# A helical minibinder against Immunity protein 53

A tryptophan on a β-strand of Immunity protein 53, from Actinomycetes, marked the site for this 65-residue minibinder. Together with an isoleucine, an alanine and another tryptophan, it formed a hydrophobic patch bordered by polar and charged side chains. All structures and binding outcomes here were computed, and none was measured.

Target sequence: MHDEYDELAPDVWTWLQAWYVTQCDGEWEHEFGVKIETVDNPGWSVDIDIAHTGLAGKPYGRQQVHRSQHDWVITWEENSHFHAACGPLNLGEALHTFRQWAEMHAPHTKNGRP

Starting binder: SEKEIARILIEAYNKGELPLDKREDIKEIIALAKRVAEEADEKEMEFQAGLQNFIVELNEILQKQ

Predicted starting complex, target first:
């Protein structure tokens, strides 16, 4: 039932939780993880350790989307960490960007429903 | 003006010429950049984007200290 998390995860928050569970193997979660915190732009910062995941070694170039003073997203990879920073209302978009990258490189990607 | 100072700081940073070894200096630059961003003209989208990126990168430097 819950083996196809992308069908059960219409929103990015549910998806992120499922992705995290997929990384947990009794060893990984002791040293790796997801960190989300506020920053004083104002906005949000996301830091996801992707070492020893299916994303390790996959290229990701720095990207910046700027629509207005408080509507922006910056994403990049550095030292096997995915990073995002964004405006106060862009956290879901930043996480969706990570989701898209992770789904592009999923080792057992199934082509389920859209 | 603070806007002109911010442009100079961003340019120096992008050239690798901005000294960022003291936390207090980094915090002062962030505070200036935030004040400038709050008053930035909506027509200056490239400058606004540069300010947000600058603040993000400076905060990353603080986290690594």

In the starting model, binder helix 3 lay across the target's strands, with V56 against target W72, I74, W76 and A85. Helix 2 reached the target loops carrying D40 and Q69. Each round changed the reference, meaning the best design so far, and substitutions were carried forward only when the variant outranked it.

## Helix 3 across the strands

In round 1, A49T made a far poorer predicted binder. Binder A49 had rested against target H66, with a backbone hydrogen bond to target Q64, whereas the variant could not be placed with confidence. Threonine branches close to the backbone and probably needed more room than this spot offered.

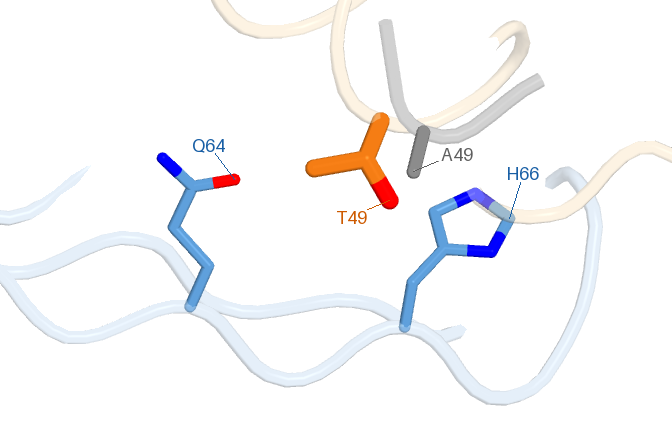
Binder A49T beside target Q64 and H66, with the old side chain gray, the new one orange and target residues blue. Here and below, any dashes link polar atoms that lie close in one sampled model; the discussion ignores those that don't recur across predictions.

Round 2, V56T, also ranked far lower. Valine had occupied the hydrophobic patch, and no reliable pose emerged with threonine. The two have nearly the same shape, so the likely cost was putting a hydroxyl where a methyl had met nonpolar surface.

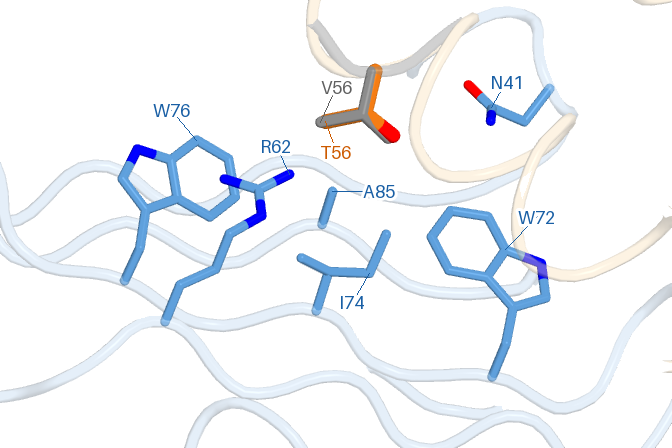
V56T laid onto the earlier pose, among target W72, I74, W76 and A85.

With N59E in round 3, predicted binding was much weaker. Binder N59 had only grazed target N41, yet the variant had no dependable placement. That light contact explained little, although a new carboxylate may have been repelled by nearby target D40.

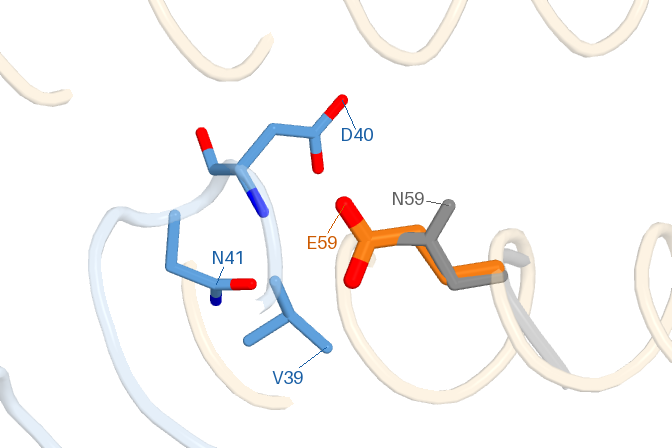
N59E superimposed on the earlier pose, near target V39, D40 and N41.

## The hydrophobic patch and its borders

Round 4 combined A37L+E57D, which ranked higher and became the reference. On helix 2, A37 had made a backbone hydrogen bond to target Q69, and leucine packed against that residue instead. On helix 3, the shorter D57 kept the salt bridge to target R62 while giving up glutamate's packing against it. Extra burial of Q69 may have helped, but neither substitution was tested alone.

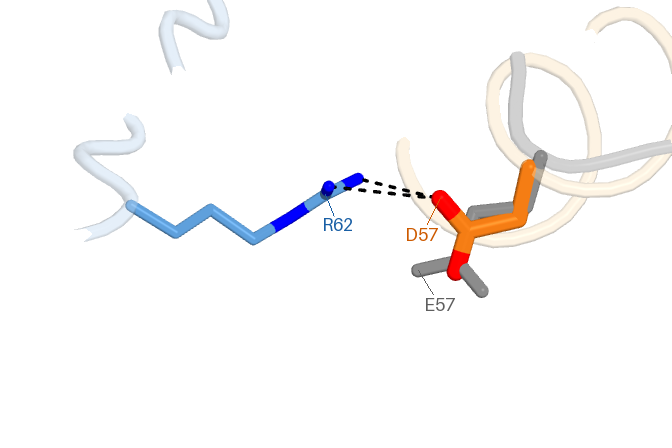
E57D beside target R62.

V56S, in round 5, was predicted to bind far worse. The valine's contacts with the hydrophobic patch gave way to an uncertain pose. Serine is both smaller and more polar, and taken with threonine it suggested that this position needed a nonpolar side chain.

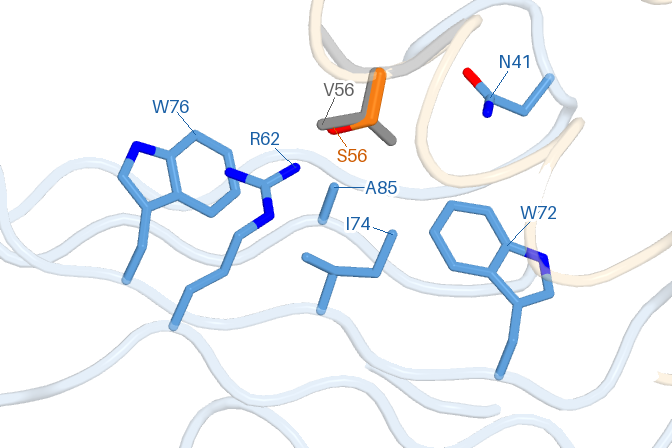
V56S overlaid on the earlier pose, facing target W72, I74, W76 and A85.

## Around target D40, H66 and Q69

In round 6, K34E+A49L was predicted to be severely damaging. Binder K34 had lain against target D40 and hydrogen-bonded to its backbone, while A49 had sat against target H66. The variant found no convincing pose. Charge repulsion at D40 and crowding at H66 were both plausible, and their effects could not be separated.

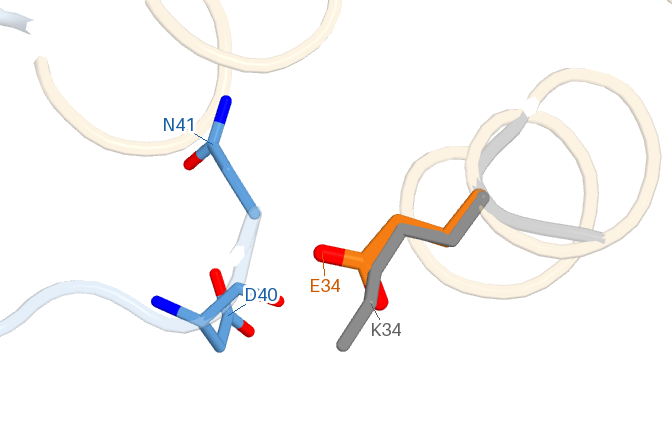
K34E laid onto the earlier pose, next to target D40 and N41.

Round 7 tried Q48K, which ranked far below the reference. Binder Q48 had both packed against and hydrogen-bonded to target H66, and with lysine the binder's position became uncertain. An amide can donate and accept hydrogen bonds, whereas charged lysine only donates, which may have suited the histidine poorly.

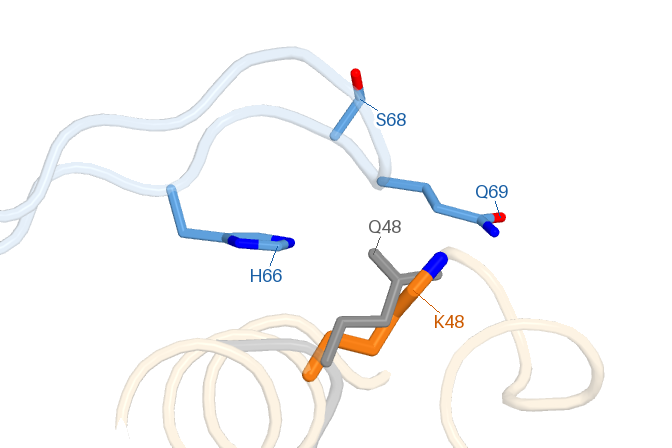
Q48K with target H66, S68 and Q69.

I30K gave a better predicted binder in round 8 and was carried forward. The isoleucine, on helix 2, had made no consistent contact with the target, but lysine formed a salt bridge with target D40. Its length and charge apparently let it engage an acid that the isoleucine could not use.

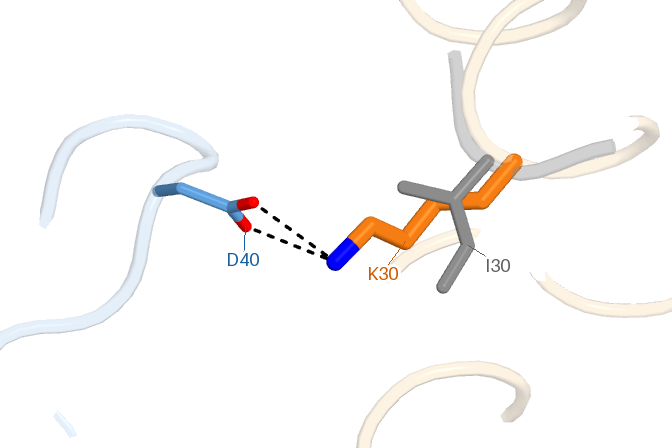
I30K and target D40.

Predicted binding was far weaker for A49Y+V56Q in round 9. Binder A49 had contacted target Q64 and H66, and V56 the hydrophobic patch, but the variant gave no trustworthy pose. Added bulk at 49 and polarity at 56 had each been costly before, so either or both could have been responsible.

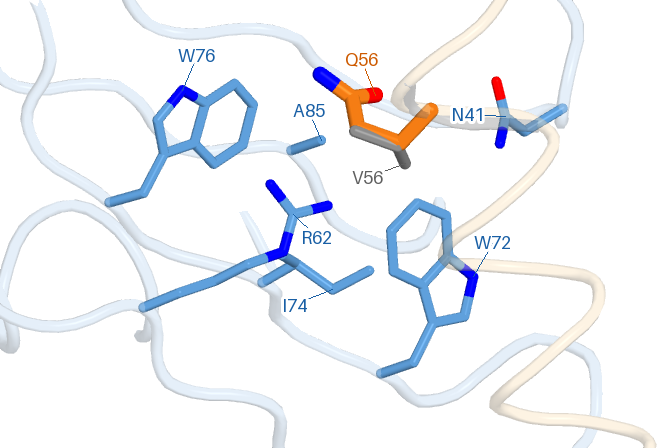
V56Q superimposed on the earlier pose, among target W72, I74, W76 and A85.

Round 10, L37F, ranked lower. Leucine in this reference had both packing and a backbone hydrogen bond with target Q69. Phenylalanine kept the packing and also reached target H66, but that hydrogen bond disappeared, as did the one from binder Q52 to the Q69 backbone. The ring may have shifted the binder enough to spoil the polar geometry along this loop.

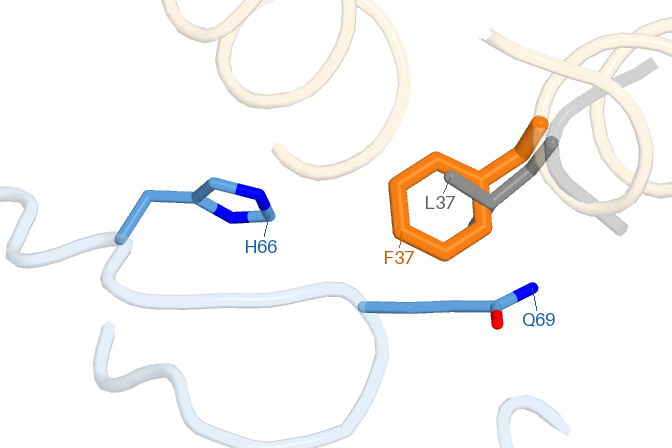
L37F beside target H66 and Q69.

## Along the contact face of helix 3

In round 11, A49Y+E60T was predicted to bind much worse. Tyrosine kept the backbone hydrogen bond to target Q64 and packed against both Q64 and H66. Further along, binder E60 had leaned on target W76, which threonine scarcely reached. The cost could have come from that lost packing or from accommodating the tyrosine.

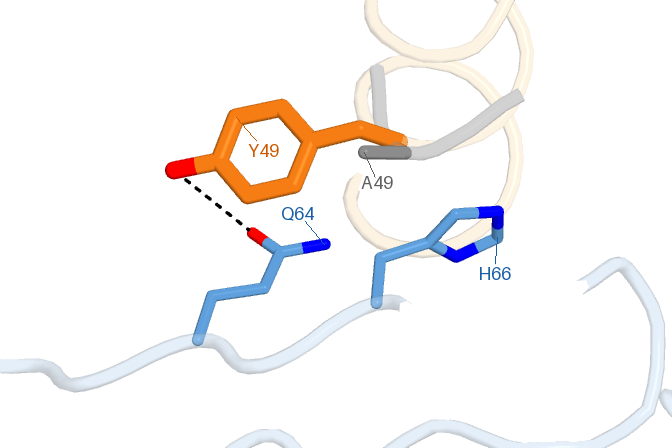
A49Y with target Q64 and H66.

Q52K, in round 12, was a far poorer predicted binder. Binder Q52 had lain on target W72 while hydrogen-bonding to target N41 and the backbone of Q69. Lysine retained only the packing, and a hydrogen bond that binder N59 made to N41 in the reference went too. The amide's ability to link two target loops seemed to be what mattered.

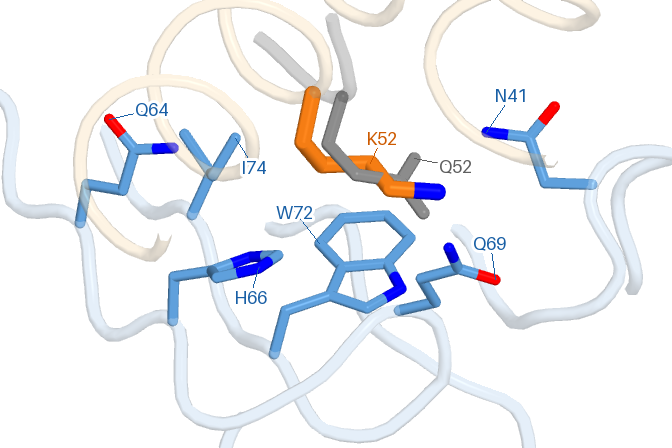
Q52K among target N41, Q69 and W72.

Round 13 paired N53V+K64H, and predicted binding was weaker. Binder N53 had hydrogen-bonded to target R62 and touched Q64, whereas valine packed against target I74. Histidine, shorter than lysine and mostly neutral, lost the salt bridge to target E78 and found no lasting partner. Each substitution removed a polar interaction, so the blame could not be assigned.

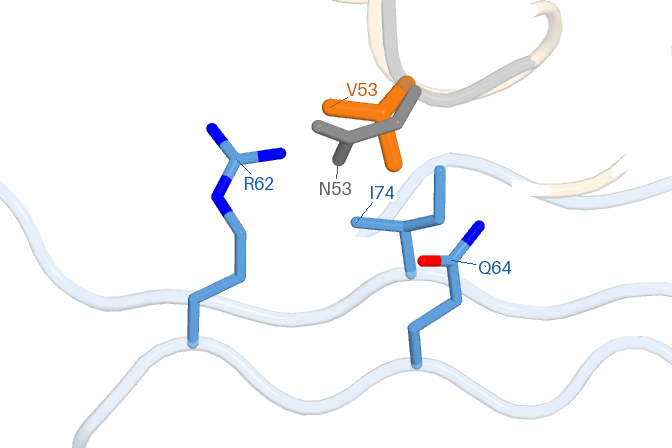
N53V near target R62, Q64 and I74.

Q63K was predicted to be advantageous in round 14 and joined the reference. Glutamine had just brushed target E37, while lysine formed a salt bridge with it and a hydrogen bond to target S45. Binder N59 also gained a hydrogen bond to target D40. As at position 30, a lysine appeared to profit from an acid at the edge of the site.

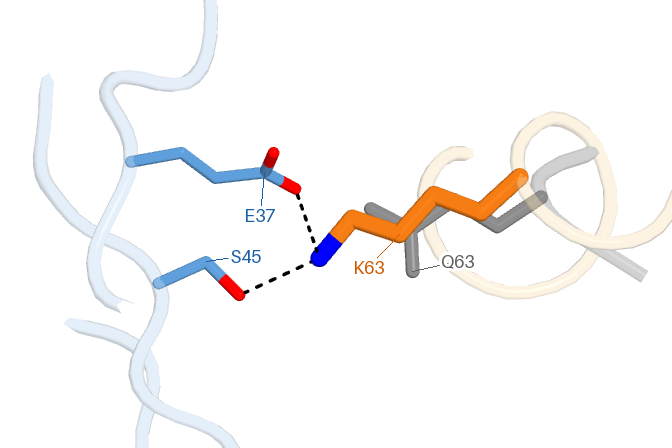
Q63K beside target E37 and S45.

## The target's loops and neighbouring strands

In round 15, L37N+Q52M ranked lower. Asparagine exchanged leucine's packing against target Q69 for a backbone hydrogen bond. Methionine still lay on target W72 but lacked glutamine's hydrogen bonds to N41 and Q69, and binder N59 lost its bond to target D40. This agreed with a need for the amide at 52, though the change at 37 may have contributed.

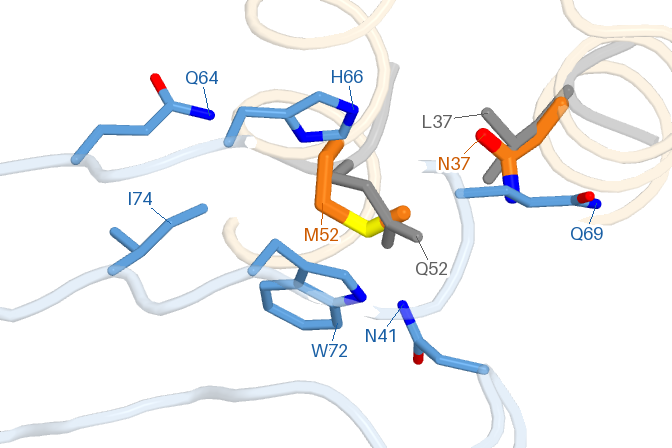
L37N+Q52M with target N41, H66, Q69 and W72.

Round 16, N53Y, was predicted to be highly damaging. The hydrogen bond to target R62 was replaced by packing against target Q64 and I74. Binder K34, Q48 and I55 gained packing elsewhere, but L37 no longer packed against target Q69, and the hydrogen bonds from A49 to target Q64 and from N59 to target N41 were lost. Such scattered changes suggested that the large ring had reseated the binder.

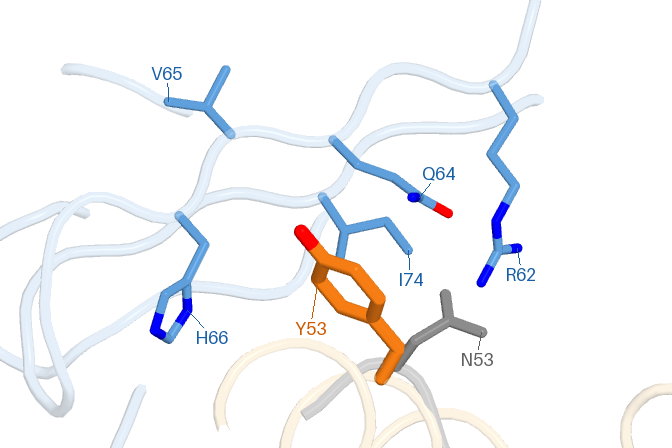
N53Y among target R62, Q64, H66 and I74.

E38A+Q48P ranked far lower in round 17. Alanine gave up only a glancing contact with target Q69, while proline lost glutamine's hydrogen bond and packing with target H66. Binder M45 also came away from target H66 and R67, and A49 lost its backbone bond to target Q64. Proline lacks a backbone NH and may have distorted this stretch of helix 3, although it was not tested separately.

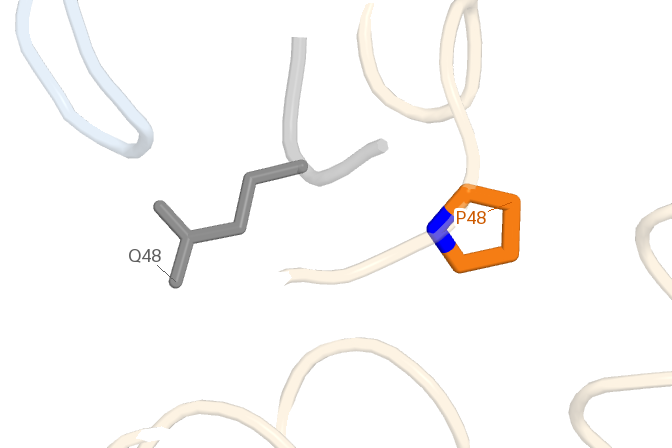
Q48P with the old binder laid onto the new pose and no target residue near enough to draw.

In round 18, I55T made a poorer predicted binder. Isoleucine had hardly touched target N41, and threonine formed a hydrogen bond to it, but the bond from binder N59 to target D40 disappeared. The new interaction may have come at the expense of a better arrangement along the same loop.

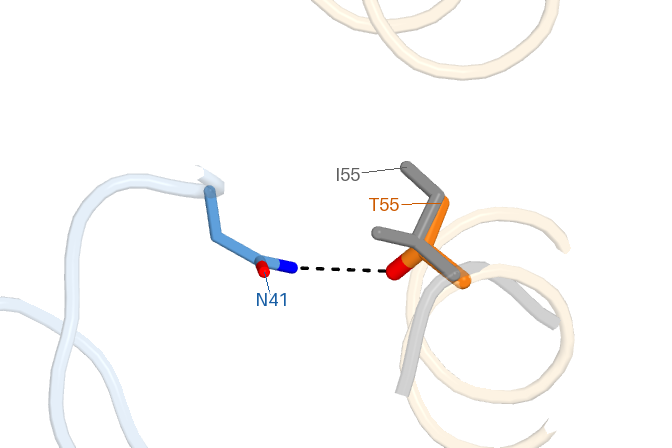
I55T next to target N41.

Round 19, M45P+N53S, was predicted to bind better, and both substitutions were kept. Methionine had packed against target H66 and R67, whereas proline only skimmed H66. Serine preserved asparagine's hydrogen bond to target R62, and binder K34 and Q48 gained packing against target D40 and Q69 respectively. Proline is usually easier to accommodate toward the start of a helix, and the smaller side chains may have allowed a closer fit, but neither could be credited alone.

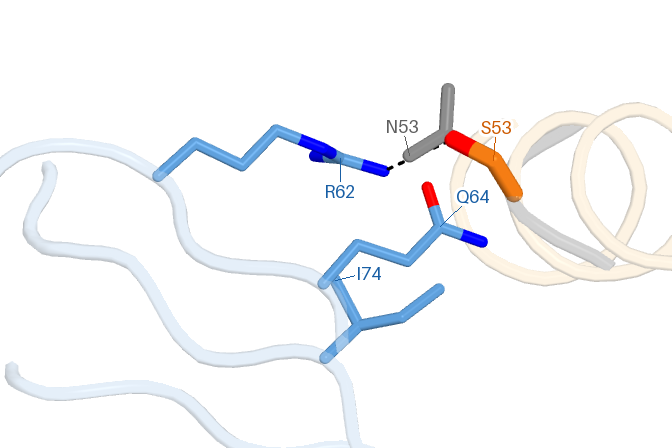
N53S beside target R62, Q64 and I74.

## The whole interface

The best design was the round 19 variant, carrying I30K+A37L+M45P+N53S+E57D+Q63K. It ranked far higher than the start, and its interface was predicted with confidence.

Final binder: SEKEIARILIEAYNKGELPLDKREDIKEIKALAKRVLEEADEKEPEFQAGLQSFIVDLNEILKKQ

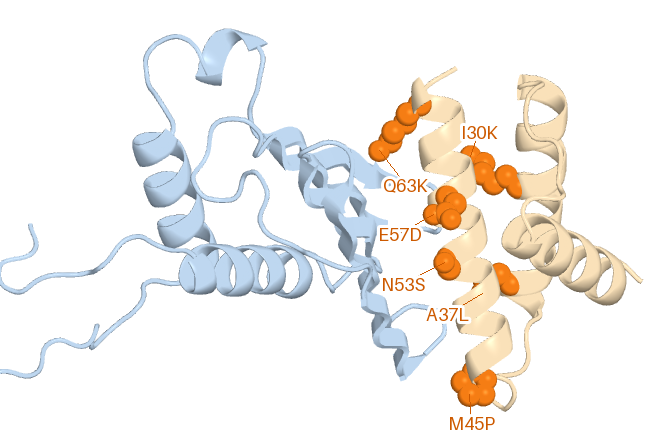
The final complex, with the target pale blue, the binder pale orange and side chains that differ from the start as orange spheres.

The predictions favored a binder anchored by helix 3, with nonpolar V56 on target W72, I74, W76 and A85 and a small alanine at 49 against target H66. They preferred glutamine at 48 for H66, and at 52 to cover W72 while linking target N41 and Q69. A compact hydrogen-bonding residue at 53 suited target R62, and neutral N59 suited target D40 and N41. Leucine outranked phenylalanine at 37, and isoleucine outranked threonine at 55.

Around the rim, the predictions favored complementary charge, most clearly binder K30 for target D40 and K63 for target E37. The best design also paired binder K34 with target D40, D57 with R62 and K64 with E78, and laid E60 against W76, though none of these positions was tested alone. The changes to avoid, as predicted, were polarity at 56, extra bulk at 49 or 53, lysine at 48 or 52, an acid at 59 and probably proline at 48.